# Nanobody variants against a nitrate reductase

The target is nitrate reductase from Mycobacteriaceae, possibly a single domain of it.

Target sequence: MQHRTVWQGSALLLKRPDERFPARLATVEEMLGHLDAGFAILLGRTTAALRNLDTGAAVLDHTHTFGRRKHCSLLLTHWIADDNRERAVHRQAFVDAYRAGGVPPPAGVMPDHLAAVLEFAAHVDPEGGRQLLVEHRVPIAALQRALSDAGSPYAHAVAAVCATLPEVGAEEVRSVPGSGAAAETVGTQHVHLDVPPN

Starting nanobody, numbered sequentially rather than by an antibody scheme: QVQLVESGGGMVQPGGSLRLSCAASGFTFSDFGMSWVRRAPGKGPEWVSVILALFGSTSYADSVEGRFTISRDNAKNTLYLQMNSLKPEDTALYYCARNAPGSIKSFDYWGQGTQVTVSS

Here is the predicted structure of the unmutated complex.
């Protein structure tokens, strides 16, 4: 099972580009040689598209994609709640998971940032990190769909992450706040899943 | 080729301090988690500390927490371990290690080590 390598590769690709960005892409390209073809194709598509940008253009593209688009947030609680107070409640699960894994929450980034969760899952606590990812698989799938609808190459990297997690139906994705309206039925029946399960 | 070269070891009295350095080359240092691992006389390897690549989170073995501080300088491709309040049980050969993708305690490359001896 190669999920931890997919998580690390995706985390590298999702972090904002900096002066070491070309070398970061090379690191991910090296990782592709250790992945099954399906994962390698997905991460490879993101890597190839980003390699067409110089670092300055890559920074602007990342900022436009994740910073200014309302429905492409890397902060997973933004897909759960619109209110900052509610988001803070949901962020506690991430803080608790990091501490249970023996590390403080990451500095300089919100605890629910997808790349931070992926790094934690890949390097610190794969079991606890997988549970965080599974618990948030609907927000992650909604992000993937929004990126795909926007034509972003980051959609492929997030799709690789989704492929490591249990499947999510199109209706579940559509019901998430801020998700795209273009959700479709994906071979399954129209099952309405209202969620306040607790 | 990946190389990790440790330095800064030596002999120190209990309660003293040392700072270890590890010079890294042959790979993109800033993309990898890095660890210190030690091997005491007659014992197997013991993981000491890690610093993660993307957001700089750190973790320590219980035996060293509060006394040791791991840090990195990505511009200089150098990993550090500041060791304070040293005890005789900290005597060991200290290795710099690169974390393998997908495991905090799996290492794909490490150096030759630098000896730390804590004795009166």
């Amino acid at each position: 099972m190669q999920h931890r390598t997919v998580w690390q590769g995706s985390a590298l690709l999702l972090k904002r580009p900096d002066e070491r960005f070309p070398a970061r892409l090379a690191t991910v390209e090296e990782m592709l040689g250790h992945l099954d073809a399906g994962f390698a194709i997905l991460l490879g598509r993101t890597t190839a598209a980003l390699r067409n940008l110089d670092t300055g253009a890559a920074v602007l593209d990342h900022t436009h994609t994740f910073g200014r688009r309302k429905h492409c947030s890397l902060l997973l609680t933004h897909w759960i709640a619109d209110d900052n107070r509610e988001r803070a409640v949901h962020r506690q699960a991430f803080v608790d998971a990091y501490r249970a894994g023996g590390v403080p929450p990451p500095a300089g980034v919100m605890p629910d940032h997808l790349a931070a969760v992926l790094e934690f899952a890949a390097h610190v606590d794969p079991e606890g990190g997988r549970q965080l990812l599974v618990e948030h698989r609907v927000p992650i799938a909604a992000l993937q769909r929004a990126l795909s609808d926007a034509g972003s190459p980051y959609a492929h990297a997030v799709a690789a992450v989704c492929a490591t997690l249990p499947e999510v139906g199109a209706e579940e994705v559509r019901s998430v706040p801020g998700s795209g309206a273009a959700a479709e039925t994906v071979g399954t029946q129209h099952v309405h899943l209202d969620v306040p399960p607790n | 080729q990946v190389q990790l070269v440790e330095s800064g070891g030596g002999m120190v009295q209990p309660g003293g301090s040392l700072r270890l350095s590890c010079a890294a080359s042959g790979f993109t240092f800033s993309d990898f988690g890095m660890s210190w691992v030690r091997r005491a006389p007659g014992k197997g390897p013991e993981w000491v500390s890690v610093i993660l690549a993307l957001f700089g989170s750190t973790s320590y073995a219980d035996s060293v927490e509060g006394r040791f501080t791991i840090s990195r300088d990505n511009a200089k491709n150098t990993l550090y371990l500041q060791m304070n309040s040293l005890k005789p049980e900290d005597t060991a050969l200290y290795y710099c290690a690169r974390n393998a993708p997908g495991s905090i305690k799996s290492f794909d490359y490490w150096g030759q080590g630098t000896q730390v001896t804590v004795s009166s």

Every structure and outcome here comes from computational prediction, and none has been measured in an experiment.

## CDR1 and CDR2

The first variant, T28Y, swaps a small CDR1 threonine for an aromatic ring. The baseline, for now the starting nanobody, has no reliable placement on the target, so T28 has no assignable contacts. Relative to the baseline, predicted binding deteriorates. The variant's placement is also uncertain, leaving no contacts to explain the loss.

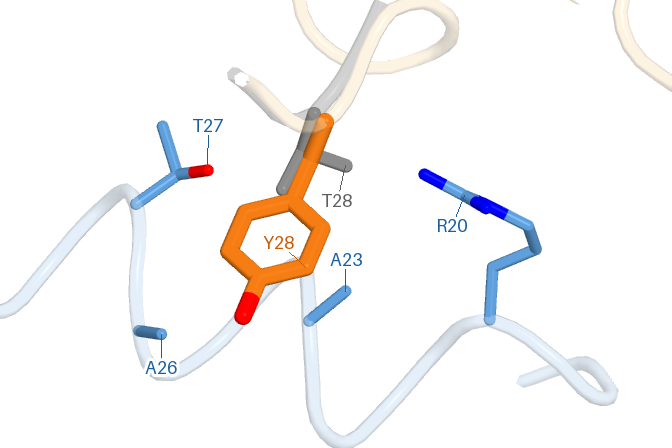
T28Y with target R20, A23, A26 and T27, showing the old side chain in gray, the new one in orange and target residues in blue. These views use one predicted model apiece and draw its polar contacts as dashes; some don't hold up in repeat predictions, and the text doesn't count them.

L54Y puts tyrosine in place of a CDR2 leucine whose partners are likewise undefined. In simulations of the complex, this variant is predicted to bind less favorably than the baseline. It finds no convincing pose, so the cause stays open.

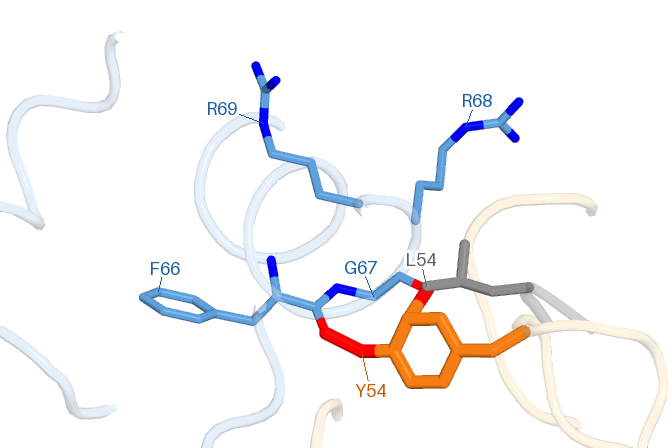
L54Y with target F66, G67, R68 and R69, the old binder superposed on the new pose.

In CDR1, S30I trades a small polar serine, with no assignable contacts, for a branched hydrophobe. In silico, this substitution is expected to lower affinity. The model cannot say reliably what the isoleucine faces.

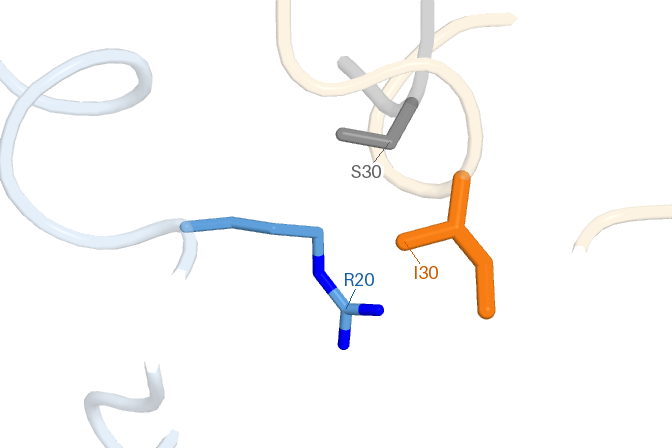
S30I with target R20.

D31Y removes the charge of the neighboring aspartate, whose partners are also unknown, and adds a ring. Predicted binding falls below the baseline, and the docking remains too uncertain to interpret.

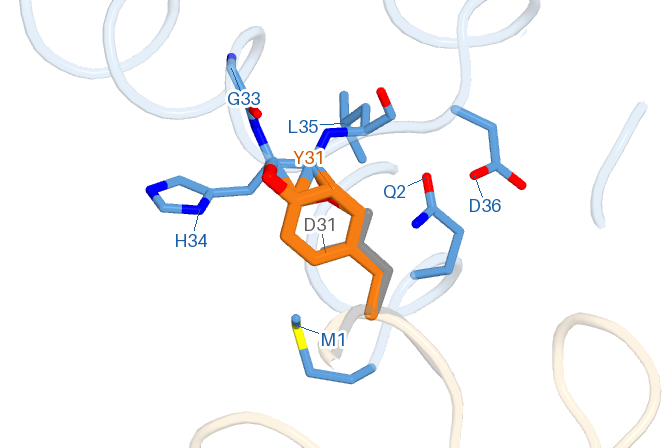
D31Y with target M1, Q2 and G33 to D36, the old binder superposed on the new pose.

L52I moves the side-chain branch nearer the backbone at another CDR2 leucine without defined contacts. The variant is predicted to bind less favorably, again without a trustworthy pose. The starting nanobody remains the baseline.

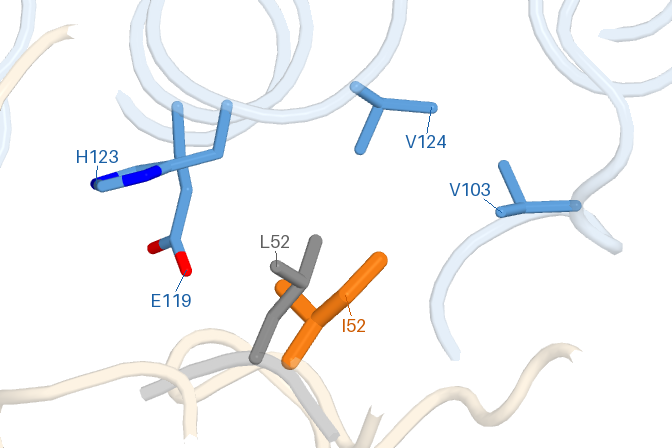
L52I with target V103, E119, H123 and V124.

## Position 100 in CDR3

A100R replaces an alanine, which has no assignable partner, with a long, positively charged side chain. This substitution is expected to raise affinity, and the variant becomes the baseline. The nanobody now has an interpretable pose, although R100 only grazes target H123. So light a contact hardly explains the gain; an effect on the shape of CDR3 is one possibility.

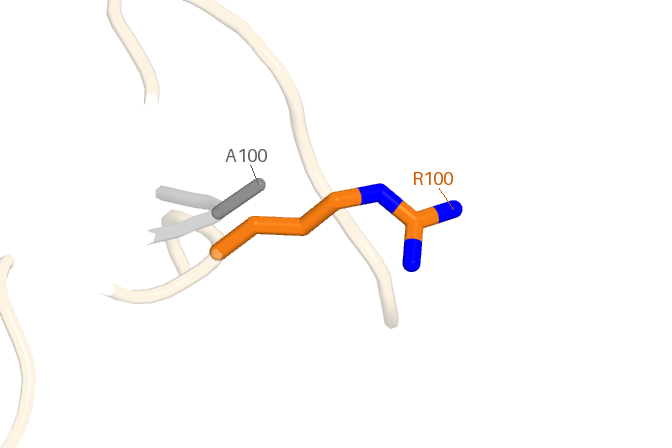
A100R, with no target residue near enough to be drawn.

## CDR2 around target E119

With A100R carried forward, A53N enlarges a CDR2 alanine whose backbone hydrogen-bonds to target E119. Predicted binding deteriorates sharply, and the defined pose is lost. Asparagine may crowd the loop or change its conformation where the main chain has to approach the glutamate.

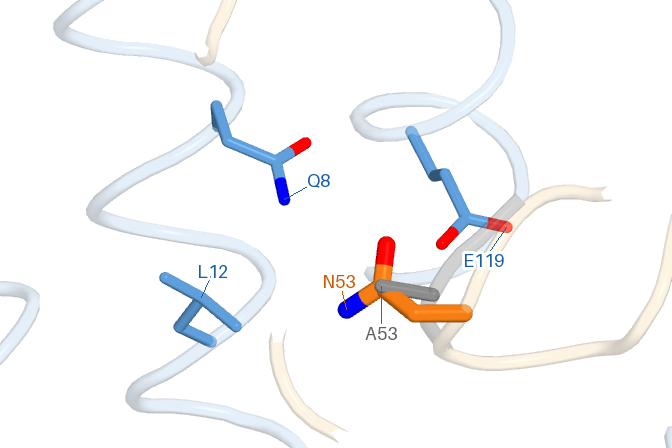
A53N with target Q8, L12 and E119.

L54V shortens the next residue, a leucine that rests against target A11, L12, K15 and E119 and makes backbone hydrogen bonds to K15 and E119. In simulations, the variant is predicted to bind far more favorably, and it becomes the baseline. Valine keeps the same partners and backbone bonds. Elsewhere, binder D31 loses its packing against target L12 and its salt bridge to target R24. The contacts alone therefore do not explain the gain, but a compact, beta-branched hydrophobe may seat the loop more comfortably against the target helices.

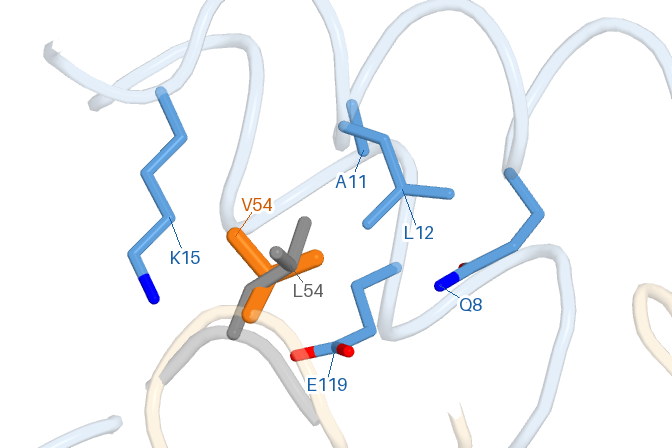
L54V with target Q8, A11, L12, K15 and E119.

On the L54V/A100R baseline, L52Y introduces a ring where leucine lies against target E119 and H123. In silico, this is expected to lower affinity greatly. The variant has no dependable pose, perhaps because tyrosine is too bulky for the space beside that helix.

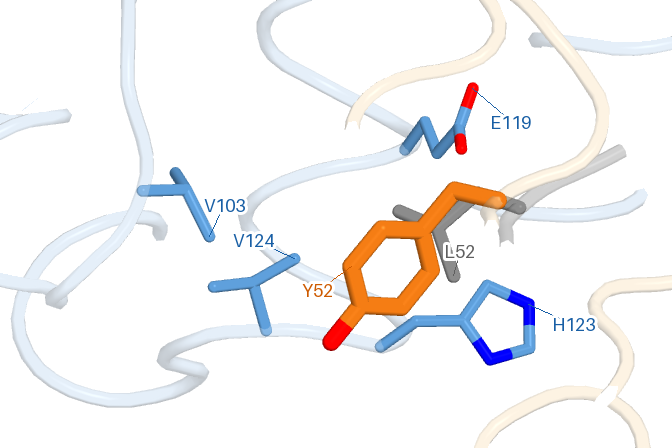
L52Y with target V103, E119, H123 and V124.

V54Q puts a longer, polar side chain where valine touches target A11, L12, K15 and E119. Predicted binding is much poorer than the baseline's, and the placement becomes uncertain. The alanine, the leucine and the aliphatic stems of the charged residues probably form a nonpolar seat that suits an amide poorly.

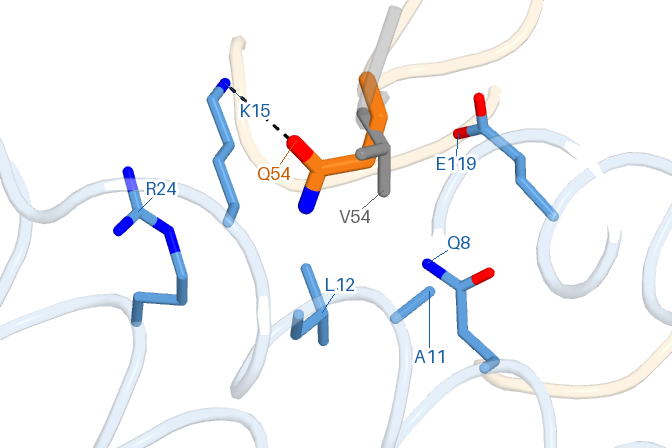
V54Q with target Q8, A11, L12, K15, R24 and E119.

L52M offers target E119 and H123 a flexible, unbranched hydrophobe in place of the leucine they contact. The variant is predicted to bind far less favorably and has no settled pose. Hydrophobicity alone seems insufficient here. Since isoleucine and tyrosine also lose ground, leucine's particular shape is the likely requirement.

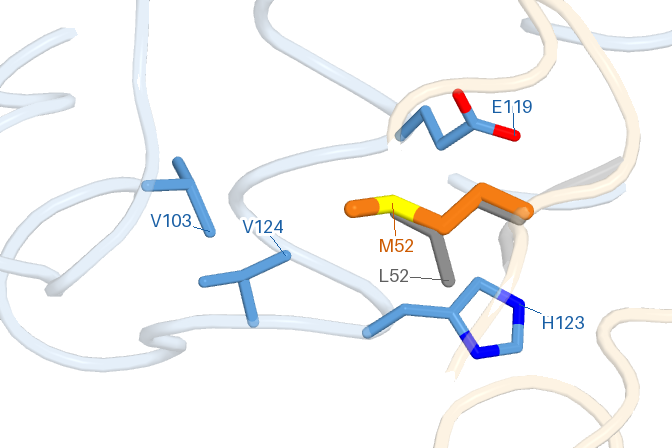
L52M with target V103, E119, H123 and V124.

F55Y adds a hydroxyl to a CDR2 phenylalanine that nestles against target V109, A115 and A116 while its backbone hydrogen-bonds to target E119. The computed effect is a large drop in affinity, with no reliable pose remaining. A plausible reason is that the hydroxyl would be buried among nonpolar side chains that cannot replace its hydrogen bonds to water.

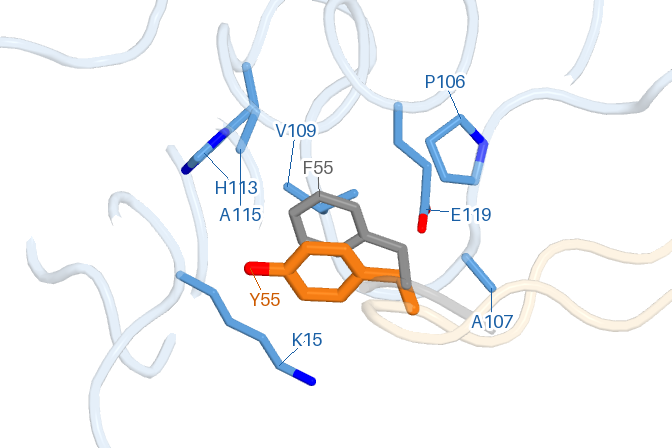
F55Y superposed on the earlier design's pose, with target residues including P106, V109, H113, A115 and E119.

## CDR1 and CDR2 along the target's N-terminal helices

D31W replaces the CDR1 aspartate that, in this baseline, contacts target R24 and T27 and hydrogen-bonds to T27. Predicted binding worsens greatly, and the nanobody no longer docks convincingly. Tryptophan would probably sacrifice that bond and the negative charge near the arginine while adding considerable bulk. The earlier loss with tyrosine is consistent with this reading.

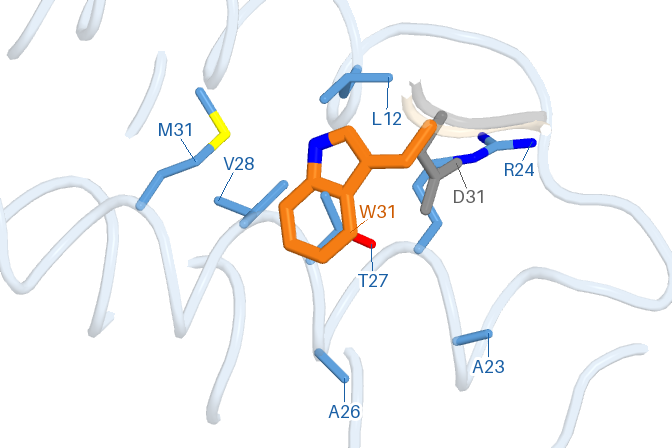
D31W superposed on the earlier design's pose, with target residues including L12, R24, T27 and M31.

In CDR2, V54S puts a small polar residue in valine's place against target A11, L12, K15 and E119. In simulations, this variant is predicted to bind far less favorably, and its pose is unresolved. Smallness alone thus seems not to be valine's advantage over leucine. Serine likely offers too little nonpolar surface, and the series as a whole points to a side chain that is both compact and hydrophobic.

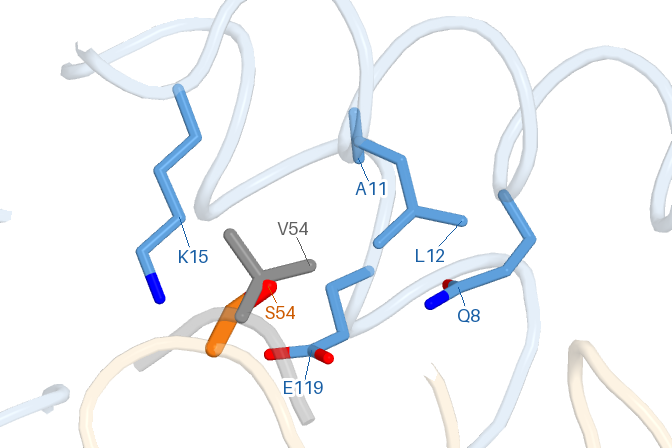
V54S superposed on the earlier design's pose, with target Q8, A11, L12, K15 and E119.

## CDR3 and CDR2 near target H123

K105R exchanges one positive side chain for another at a CDR3 lysine that makes no persistent contact with the target. In silico, this substitution is expected to raise affinity, and it joins L54V/A100R in the baseline. Arginine finds no lasting target partner either, so the contacts leave the gain unexplained.

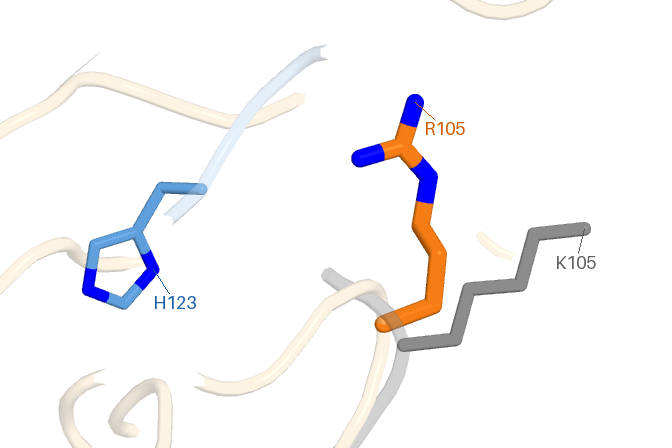
K105R with target H123.

L52R brings a positive charge to the CDR2 position where leucine leans on target E119 and H123. Against the new baseline, predicted binding deteriorates severely, and no credible pose remains. A salt bridge to the glutamate looks possible on paper, but arginine probably cannot reproduce leucine's fit and may disturb the neighboring backbone bonds to target E119.

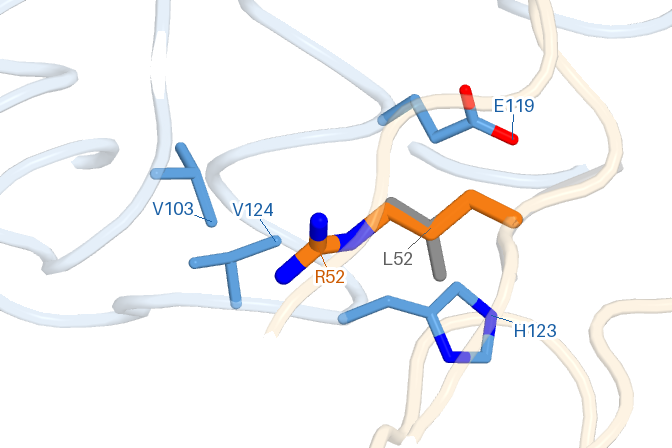
L52R superposed on the earlier design's pose, with target V103, E119, H123 and V124.

## The whole interface

The best design is L54V/A100R/K105R, which has a confidently modelled interface and is predicted to bind far better than the starting nanobody.

Its sequence: QVQLVESGGGMVQPGGSLRLSCAASGFTFSDFGMSWVRRAPGKGPEWVSVILAVFGSTSYADSVEGRFTISRDNAKNTLYLQMNSLKPEDTALYYCARNRPGSIRSFDYWGQGTQVTVSS

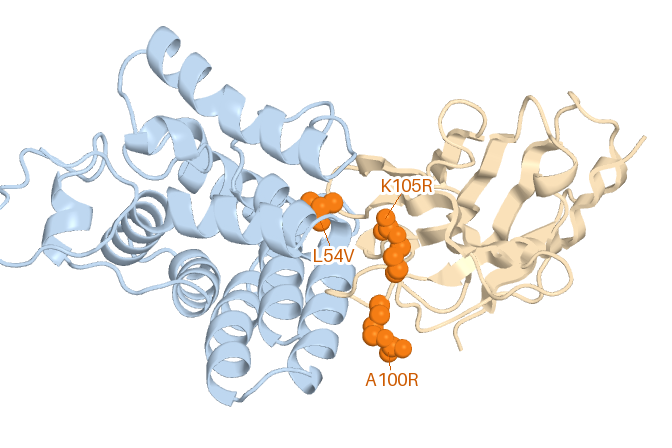
The whole final complex, with the target in pale blue, the binder in pale orange and side chains that differ from the start as orange spheres.

The predictions favor a binder that presents its CDR2 backbone to target E119, with hydrogen bonds from binder A53, V54 and F55. The preferred side chains in this loop are nonpolar and closely sized: leucine at 52 against target E119 and H123, alanine at 53, valine at 54 against target A11, L12 and K15, and phenylalanine at 55 against target V109, A115 and A116.

In CDR1, they favor keeping the small polar residues T28, S30 and D31. Binder T28 touches target A23, while binder D31 hydrogen-bonds to target T27, which also supports binder F32.

In CDR3, binder P101 meets target M31, and binder I104 lies against target H123, V124 and P126. The backbone of binder G102 hydrogen-bonds to target R4 and H123, and that of binder S103 to H123. These positions are not varied, so their side-chain preferences are untested. Arginine is favored at binder positions 100 and 105, despite little or no direct contact.

The predictions argue against aromatic rings at binder positions 28, 31, 52 and 54, isoleucine at 30, and added polarity anywhere from 52 to 55. Even conservative changes to binder L52 or F55 are expected to cost affinity.